Engineer: The target is a lactococcin 972 family bacteriocin from Spongiactinospora rosea, possibly just one domain of it, and the binder is an 84-residue minibinder.

Target: MITMAAVLVGVQTGPASAATYPVQLWMDKGSYNVGEYPYYSVTGPPYTPIYWSSTRDGSSTGEEDAYYGHRTDAHGNWTSFGGVWTSSHVGTWSKIAKLNGITATAYFSVC

Starting design: SEEEEEEELSEEELEELEEDEELFEVRIDARLRGPDGSEGRQEITAPRVTIAFAKRMLRMMRRTARRRGLTLEATIRLRRRRRQ

A model of the two together, with the target as the first chain:
């Protein structure tokens, strides 16, 4: 099953609700093997930049509030596959999405 | 004399709190279980939000879990944010 690509960006949609939207990050698995791809699903305020951070084995991976041009769409959603896991990625991870200062963290392992 | 305390609440306890304009740092730590016994964990942290916002956070997590057929149990932690 192949899923969707990244979505485009837009302007703020609602006056009173944009700053108060909850944020979620879902990953498709709690554990991955080397050679697999993660699938990320983000929900939050519409048209909002997503900043990424991650840790492995309790330490920063060097991904710290990184911006890759990812934004939620008009419905507050963003989904995409990530890069393939290699042997250098093995460990216990957290992946953090931050939208408007609200963070959502998913925990998983790569084996 | 310090106000560094963190309150830990069940989902029900959060829903019963009165809503006002007081701001908190909120963390929701959710444990998710699939029908096959698989387990997941998600944590959401919001740095300056009202109780009403925290309730919306929890309700969104519940709705998402329900759509995906997952069982969700959450613990909510509130830390009072002082007004400066």
């Amino acid at each position: 099953m192949i899923t969707m690509a990244a979505v485009l960006v837009g302007v703020q949609t609602g006056p009173a609700s944009a700053a108060t939207y909850p944020v979620q990050l879902w990953m498709d698995k709690g554990s991955y093997n080397v050679g697999e791809y993660p699938y990320y699903s983000v929900t939050g305020p519409p048209y909002t930049p997503i900043y990424w951070s991650s840790t492995r084995d309790g330490s920063s991976t060097g991904e710290e509030d990184a911006y890759y041009g990812h934004r939620t769409d008009a419905h507050g959603n963003w989904t995409s596959f990530g890069g393939v896991w290699t042997s250098s990625h093995v460990g216990t991870w957290s992946k953090i999405a931050k939208l408007n200062g609200i963070t959502a963290t998913a925990y998983f392992s790569v084996c | 004399s310090e106000e560094e305390e963190e309150e830990e609440l069940s989902e029900e306890e959060l829903e019963e709190l009165e809503e006002d304009e007081e701001l908190f740092e909120v963390r929701i730590d959710a444990r998710l279980r699939g029908p096959d016994g698989s387990e997941g964990r998600q944590e959401i942290t919001a740095p300056r939000v009202t109780i009403a916002f925290a309730k919306r956070m929890l309700r969104m997590m519940r709705r998402t879990a329900r759509r995906r057929g997952l069982t969700l149990e959450a613990t909510i932690r509130l830390r009072r944010r002082r007004r400066q």

How does the binder sit?

Analyst: The model cannot place it on the target with confidence. All structures and effects here come from computation, not experiment.

Engineer: The first step makes Ala46Val in the binder's third strand, Arg68Ser in its second helix and Leu70Ala in a loop. What happens?

Analyst: The predicted effect is negative. Neither version has a reliable placement, so contacts cannot explain it, and the starting design remains the parent sequence.

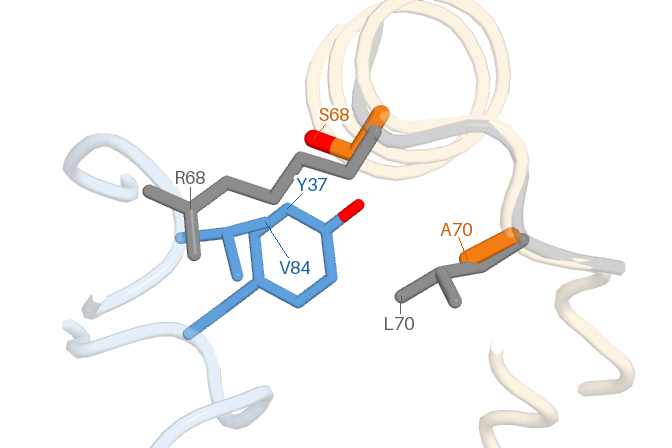
Arg68Ser and Leu70Ala with target Tyr37 and Val84, the old binder overlaid on the new pose; close-ups show old side chains in gray, new ones in orange and target residues in blue. These views use one predicted model apiece and draw its polar contacts as dashes; only those that persist from model to model count as bonds in the text.

Engineer: What about Thr45Tyr in the third strand with Met57Leu in the second helix?

Analyst: That scores below the parent sequence and is dropped. The binding mode is still uncertain, leaving no interface to interpret.

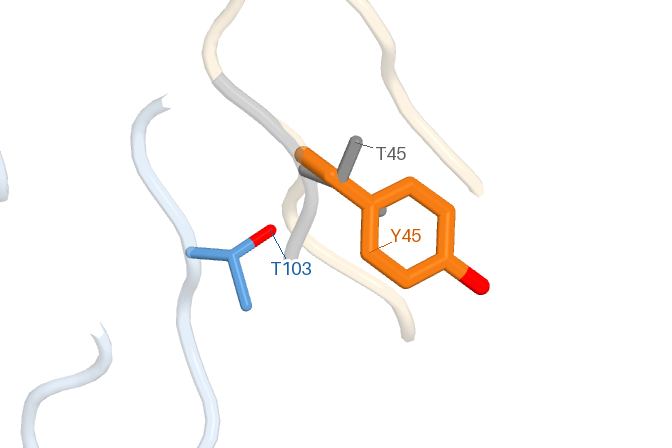
Thr45Tyr with target Thr103.

Engineer: And Gln42His with Phe53Gln, in the same strand and helix?

Analyst: Predicted binding is weaker, again without a dependable pose. Neither substitution is kept.

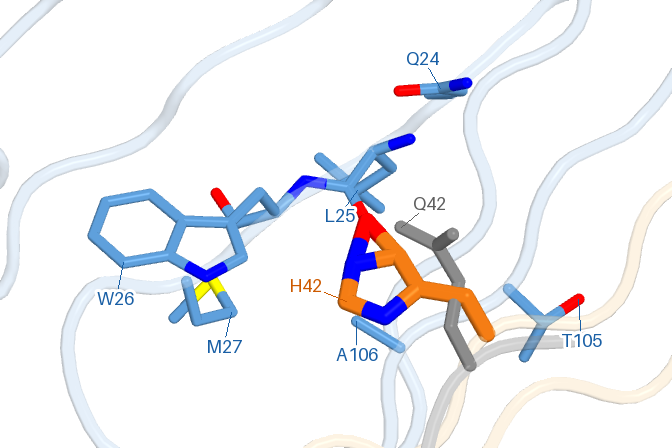
Gln42His with target Gln24, Leu25 and Trp26.

Engineer: Next come Leu32Phe in the second strand and Gly40Ile in the third.

Analyst: This design is far more likely to bind, by the model, and becomes the parent sequence. A confident pose appears, with the binder's third strand pairing along the target strand from Thr103 to Tyr107. Phe32 rests against target Trp26, while Ile40 meets both Trp26 and Lys29. The added nonpolar bulk plausibly covers the tryptophan ring, although the two contributions cannot be separated.

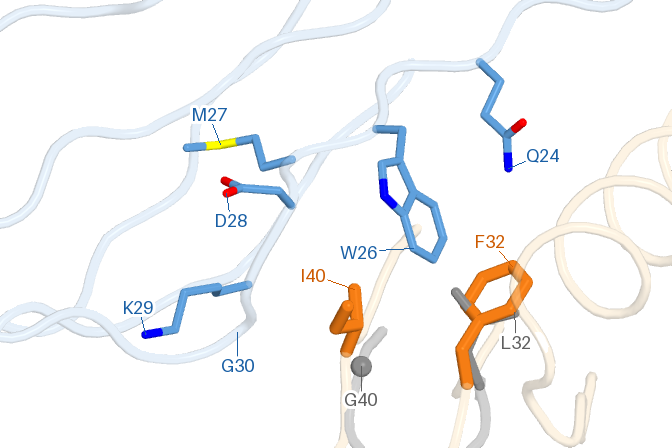
Gly40Ile and Leu32Phe with target Trp26 and Lys29.

Engineer: How do Arg41Pro, Ile44Lys and Pro47Glu fare, along that binder strand and the loop after it?

Analyst: They are computed to be highly unfavorable, and the parent sequence stands. The confident pose is lost. Arg41 had backbone hydrogen bonding with target Tyr107, Ile44 lay against target Ala104, and Pro47 against target Gly101 and Ile102. Proline lacks the amide hydrogen used in strand pairing, and the other two substitutions put charges at nonpolar contacts, so any could be responsible.

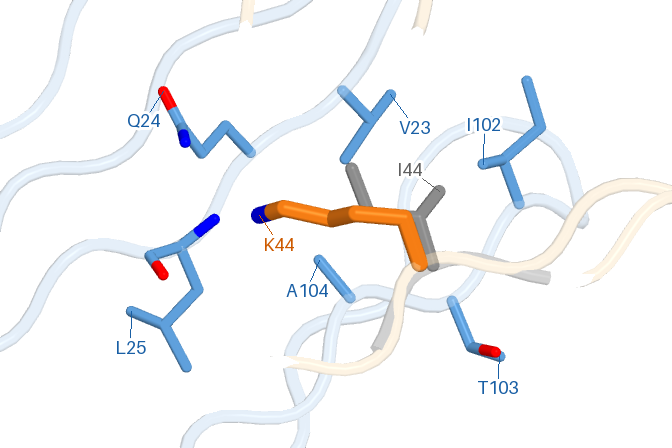
Ile44Lys overlaid on the earlier pose, with target Val23, Leu25 and Ala104.

Engineer: What do Phe32Arg and, in the second helix, Met61Ile do?

Analyst: The variant scores far below the parent sequence and is discarded. Arg32 trades packing on target Trp26 for a hydrogen bond to target Gln24, while binder Gln42 loses its own bond to that glutamine. Position 61 only grazes Gln24 either way, which makes the changes around position 32 the likelier cause.

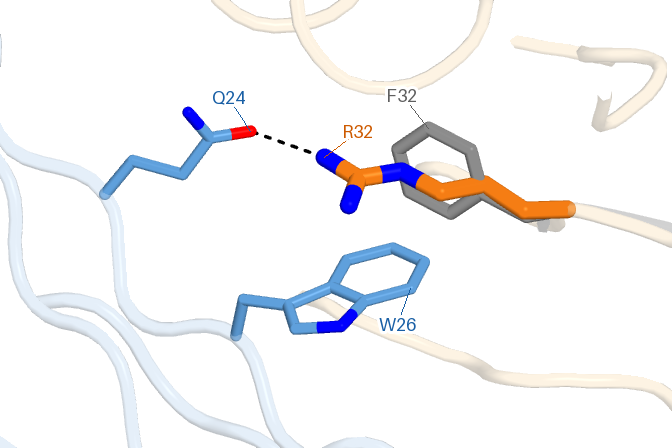
Phe32Arg with target Gln24 and Trp26.

Engineer: And Pro47Ala together with Arg68Gly?

Analyst: Predicted binding is much weaker, so both are left behind. Pro47 had covered target Gly101 and Ile102, and Arg68 had leaned on target Trp26. Neither smaller replacement keeps a stable contact, suggesting that side-chain reach matters at one or both positions. Glycine may also loosen the helix.

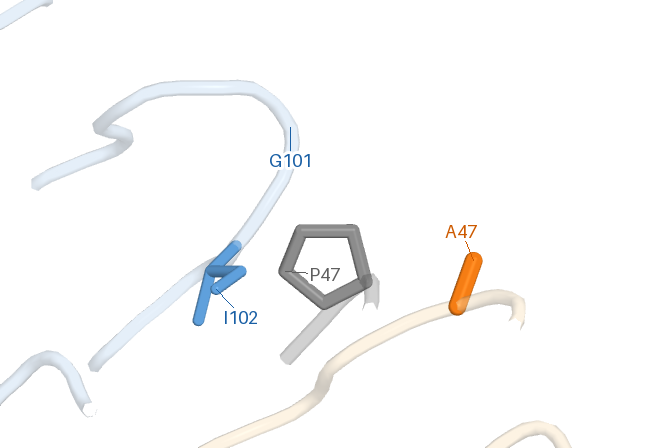
Pro47Ala with target Gly101 and Ile102.

Engineer: The next step has Ile40Val, Gln42Lys and Ala46Lys, all in the third strand.

Analyst: The predicted effect is strongly negative, and none is retained. The model can no longer settle on a pose. In the parent sequence, Gln42 hydrogen-bonds to target Gln24 and the Leu25 backbone while lying against Trp26, and lysine cannot reproduce its amide, which both donates and accepts. Valine also shortens a side chain contacting Trp26 and Lys29, and Lys46 brings charge to where alanine met target Ile102. The blame cannot be apportioned.

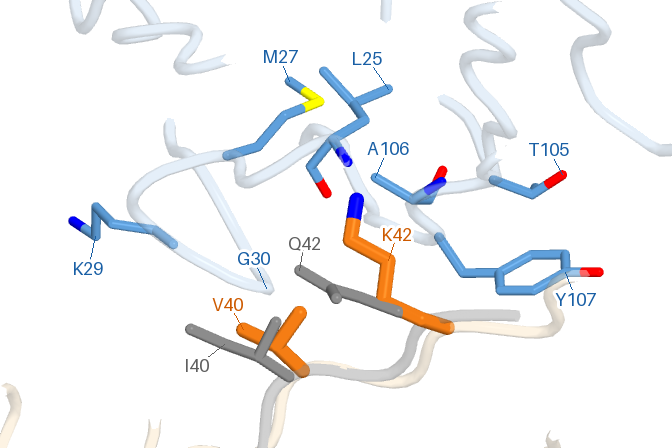
Gln42Lys and Ile40Val overlaid on the earlier pose, with target Leu25, Lys29 and Tyr107.

Engineer: What of Glu39Tyr and Arg41Leu in that strand?

Analyst: That design is less likely to bind, by the model, and is set aside. Position 39 still only brushes target Gly30, Leu41 keeps the backbone pairing and packing with target Tyr107, and binder Phe53 gains contact with target Ala19. These contacts do not explain the decline.

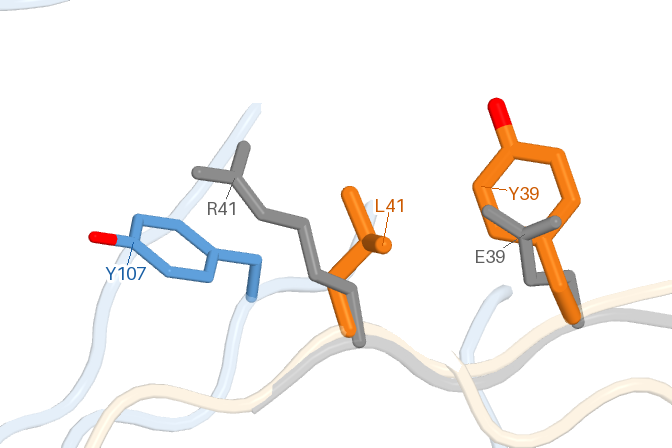
Arg41Leu and Glu39Tyr with target Tyr107.

Engineer: How about Glu39Val with Ala46Asn?

Analyst: The pair is computed to be very unfavorable, leaving the parent sequence unchanged. No trustworthy pose survives. Glu39 had little contact with the target, whereas Ala46 sat against target Ile102, so a larger, polar residue may fit poorly there. Still, both replacements of Glu39 occur in poorer designs, so it cannot be ruled out.

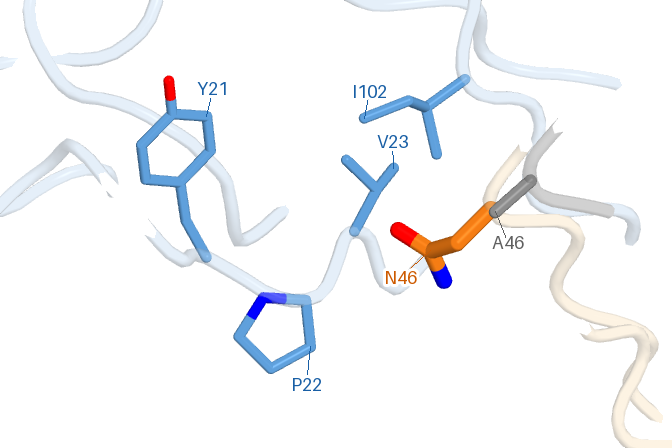
Ala46Asn with target Tyr21, Pro22, Val23 and Ile102.

Engineer: Now Ile44Val, with Met57Leu appearing again.

Analyst: Predicted binding is stronger, making this the new parent sequence. The partners are unchanged, with Val44 against target Ala104 and Leu57 against target Pro22. A subtly better nonpolar fit is possible, but the contacts do not show which substitution helps. Leu57's earlier appearance came with Thr45Tyr and no reliable pose, so it says little.

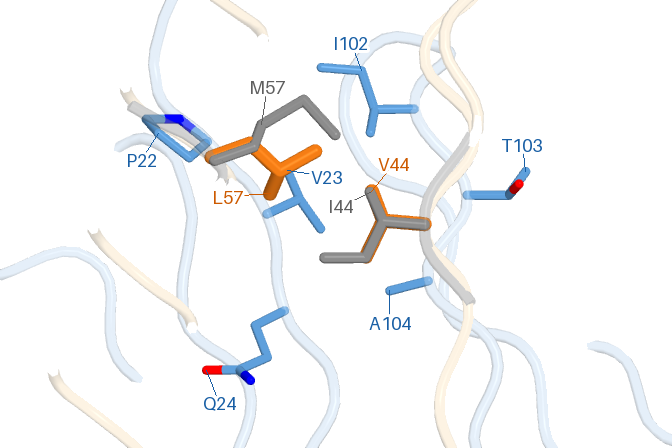
Ile44Val and Met57Leu with target Pro22 and Ala104.

Engineer: What follows from Glu19Asp in a binder loop, Gln42Glu and Arg56His?

Analyst: They score far below the parent sequence and are rejected. The placement becomes uncertain. Glu19 had no lasting target contact, but Arg56, on the second helix, hydrogen-bonded to the backbone of target Thr20, which the shorter histidine may not reach. Glutamate at 42 keeps glutamine's shape but gives up its donor group, perhaps breaking the bonds to target Gln24 and Leu25.

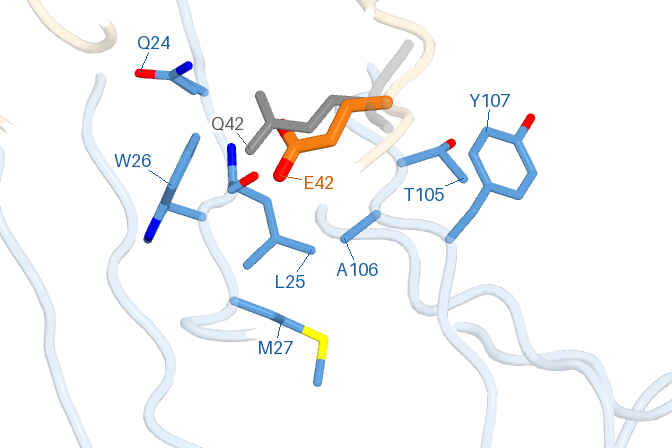
Gln42Glu overlaid on the earlier pose, with target Gln24, Leu25 and Trp26.

Engineer: And Gln42Glu with Ile40Thr instead?

Analyst: The design is much less likely to bind, by the model, and is not carried forward. Again there is no dependable pose. Threonine offers less nonpolar surface to target Trp26 and Lys29 than isoleucine does. The repeat casts suspicion on Glu42 without isolating it.

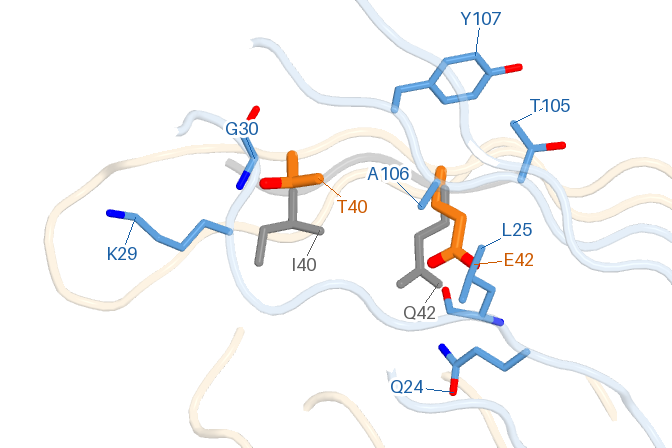
Gln42Glu and Ile40Thr overlaid on the earlier pose, with target Gln24, Leu25 and Lys29.

Engineer: What about Gln42Lys with Val44Ile?

Analyst: The predicted effect is large and negative, so the parent sequence holds. Lys42 still lies against target Trp26 but loses the hydrogen bonds to Gln24 and Leu25, although binder Glu43 gains one to target Tyr107. Ile44 meets target Ala104 as valine does and was tolerated earlier, so the lost glutamine bonds probably account for most of the drop.

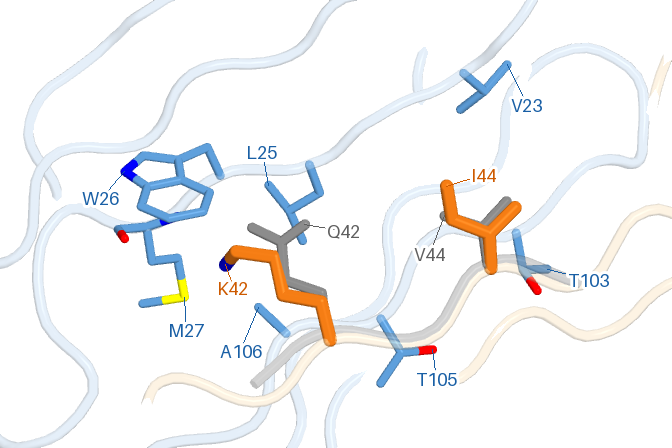
Gln42Lys and Val44Ile with target Val23, Leu25 and Trp26.

Engineer: Then Glu43Asp in the third strand and Met60Ile in the second helix?

Analyst: Predicted binding is weaker, and neither stays. Asp43 keeps its backbone pairing with target Thr105, adds hydrogen bonds to Thr105 and Tyr107, and packs against that tyrosine. Binder Arg56 also gains contact with target Pro22. However, Met60 spanned target Pro22, Val23 and Gln24, while Ile60 reaches only Pro22. That lost coverage may outweigh the gains.

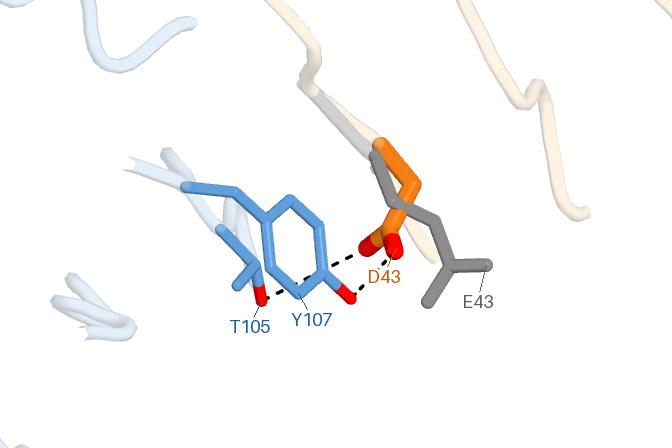
Glu43Asp with target Thr105 and Tyr107.

Engineer: How do Thr45Leu, Met60Leu and the loop substitution Gly69Asp compare?

Analyst: They are computed to be favorable, and all three enter the parent sequence. Position 45 keeps its backbone pairing with target Thr103, and position 69 has no steady target contact before or after. Leu60 holds target Pro22 and Gln24, exchanging Val23 for target Thr43. Binder Phe53 gains contact with target Ala19, and Arg56 with Pro22. Leucine branches farther from the backbone than isoleucine, which may suit this helix position, though no single substitution can be credited.

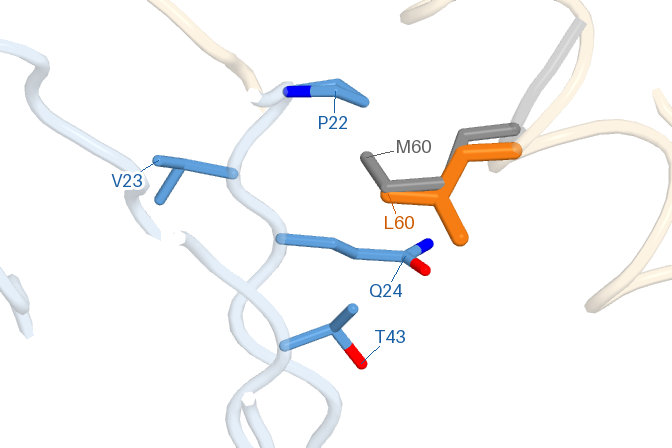
Met60Leu with target Pro22, Val23, Gln24 and Thr43.

Engineer: Which design is best overall?

Analyst: This last one, carrying Leu32Phe, Gly40Ile, Ile44Val, Thr45Leu, Met57Leu, Met60Leu and Gly69Asp. It has a confidently modelled interface and much stronger predicted binding than the start.

Final design: SEEEEEEELSEEELEELEEDEELFEVRIDARFRGPDGSEIRQEVLAPRVTIAFAKRLLRLMRRTARRRDLTLEATIRLRRRRRQ

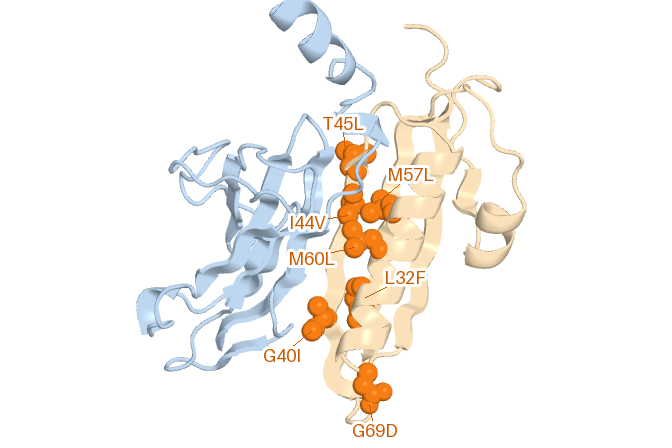
The whole final complex, with the target in pale blue, the binder in pale orange and side chains that differ from the start as orange spheres.

Engineer: So what does this target want from a binder?

Analyst: The predictions favor a strand whose backbone at binder positions 41, 43 and 45 pairs with target Tyr107, Thr105 and Thr103. They favor surrounding target Trp26 with aromatic Phe32, aliphatic Ile40 and Leu70, and the side chains of Thr64 and Arg68. Binder position 42 appears to need glutamine's neutral amide for target Gln24 and the Leu25 backbone.

Compact nonpolar Val44, Ala46 and Pro47 suit target Ala104, Ile102 and Gly101. On the helix, Phe53, Leu57 and Leu60 gather around target Pro22, and Arg56 bonds to the Thr20 backbone.

Since the substitutions come in groups, the cautions are inferences. The predictions argue against proline in the pairing strand, charge at binder position 42, polar or charged replacements at 32, 40, 44 and 46, and shrinking the side chains that reach target Trp26 or Ile102.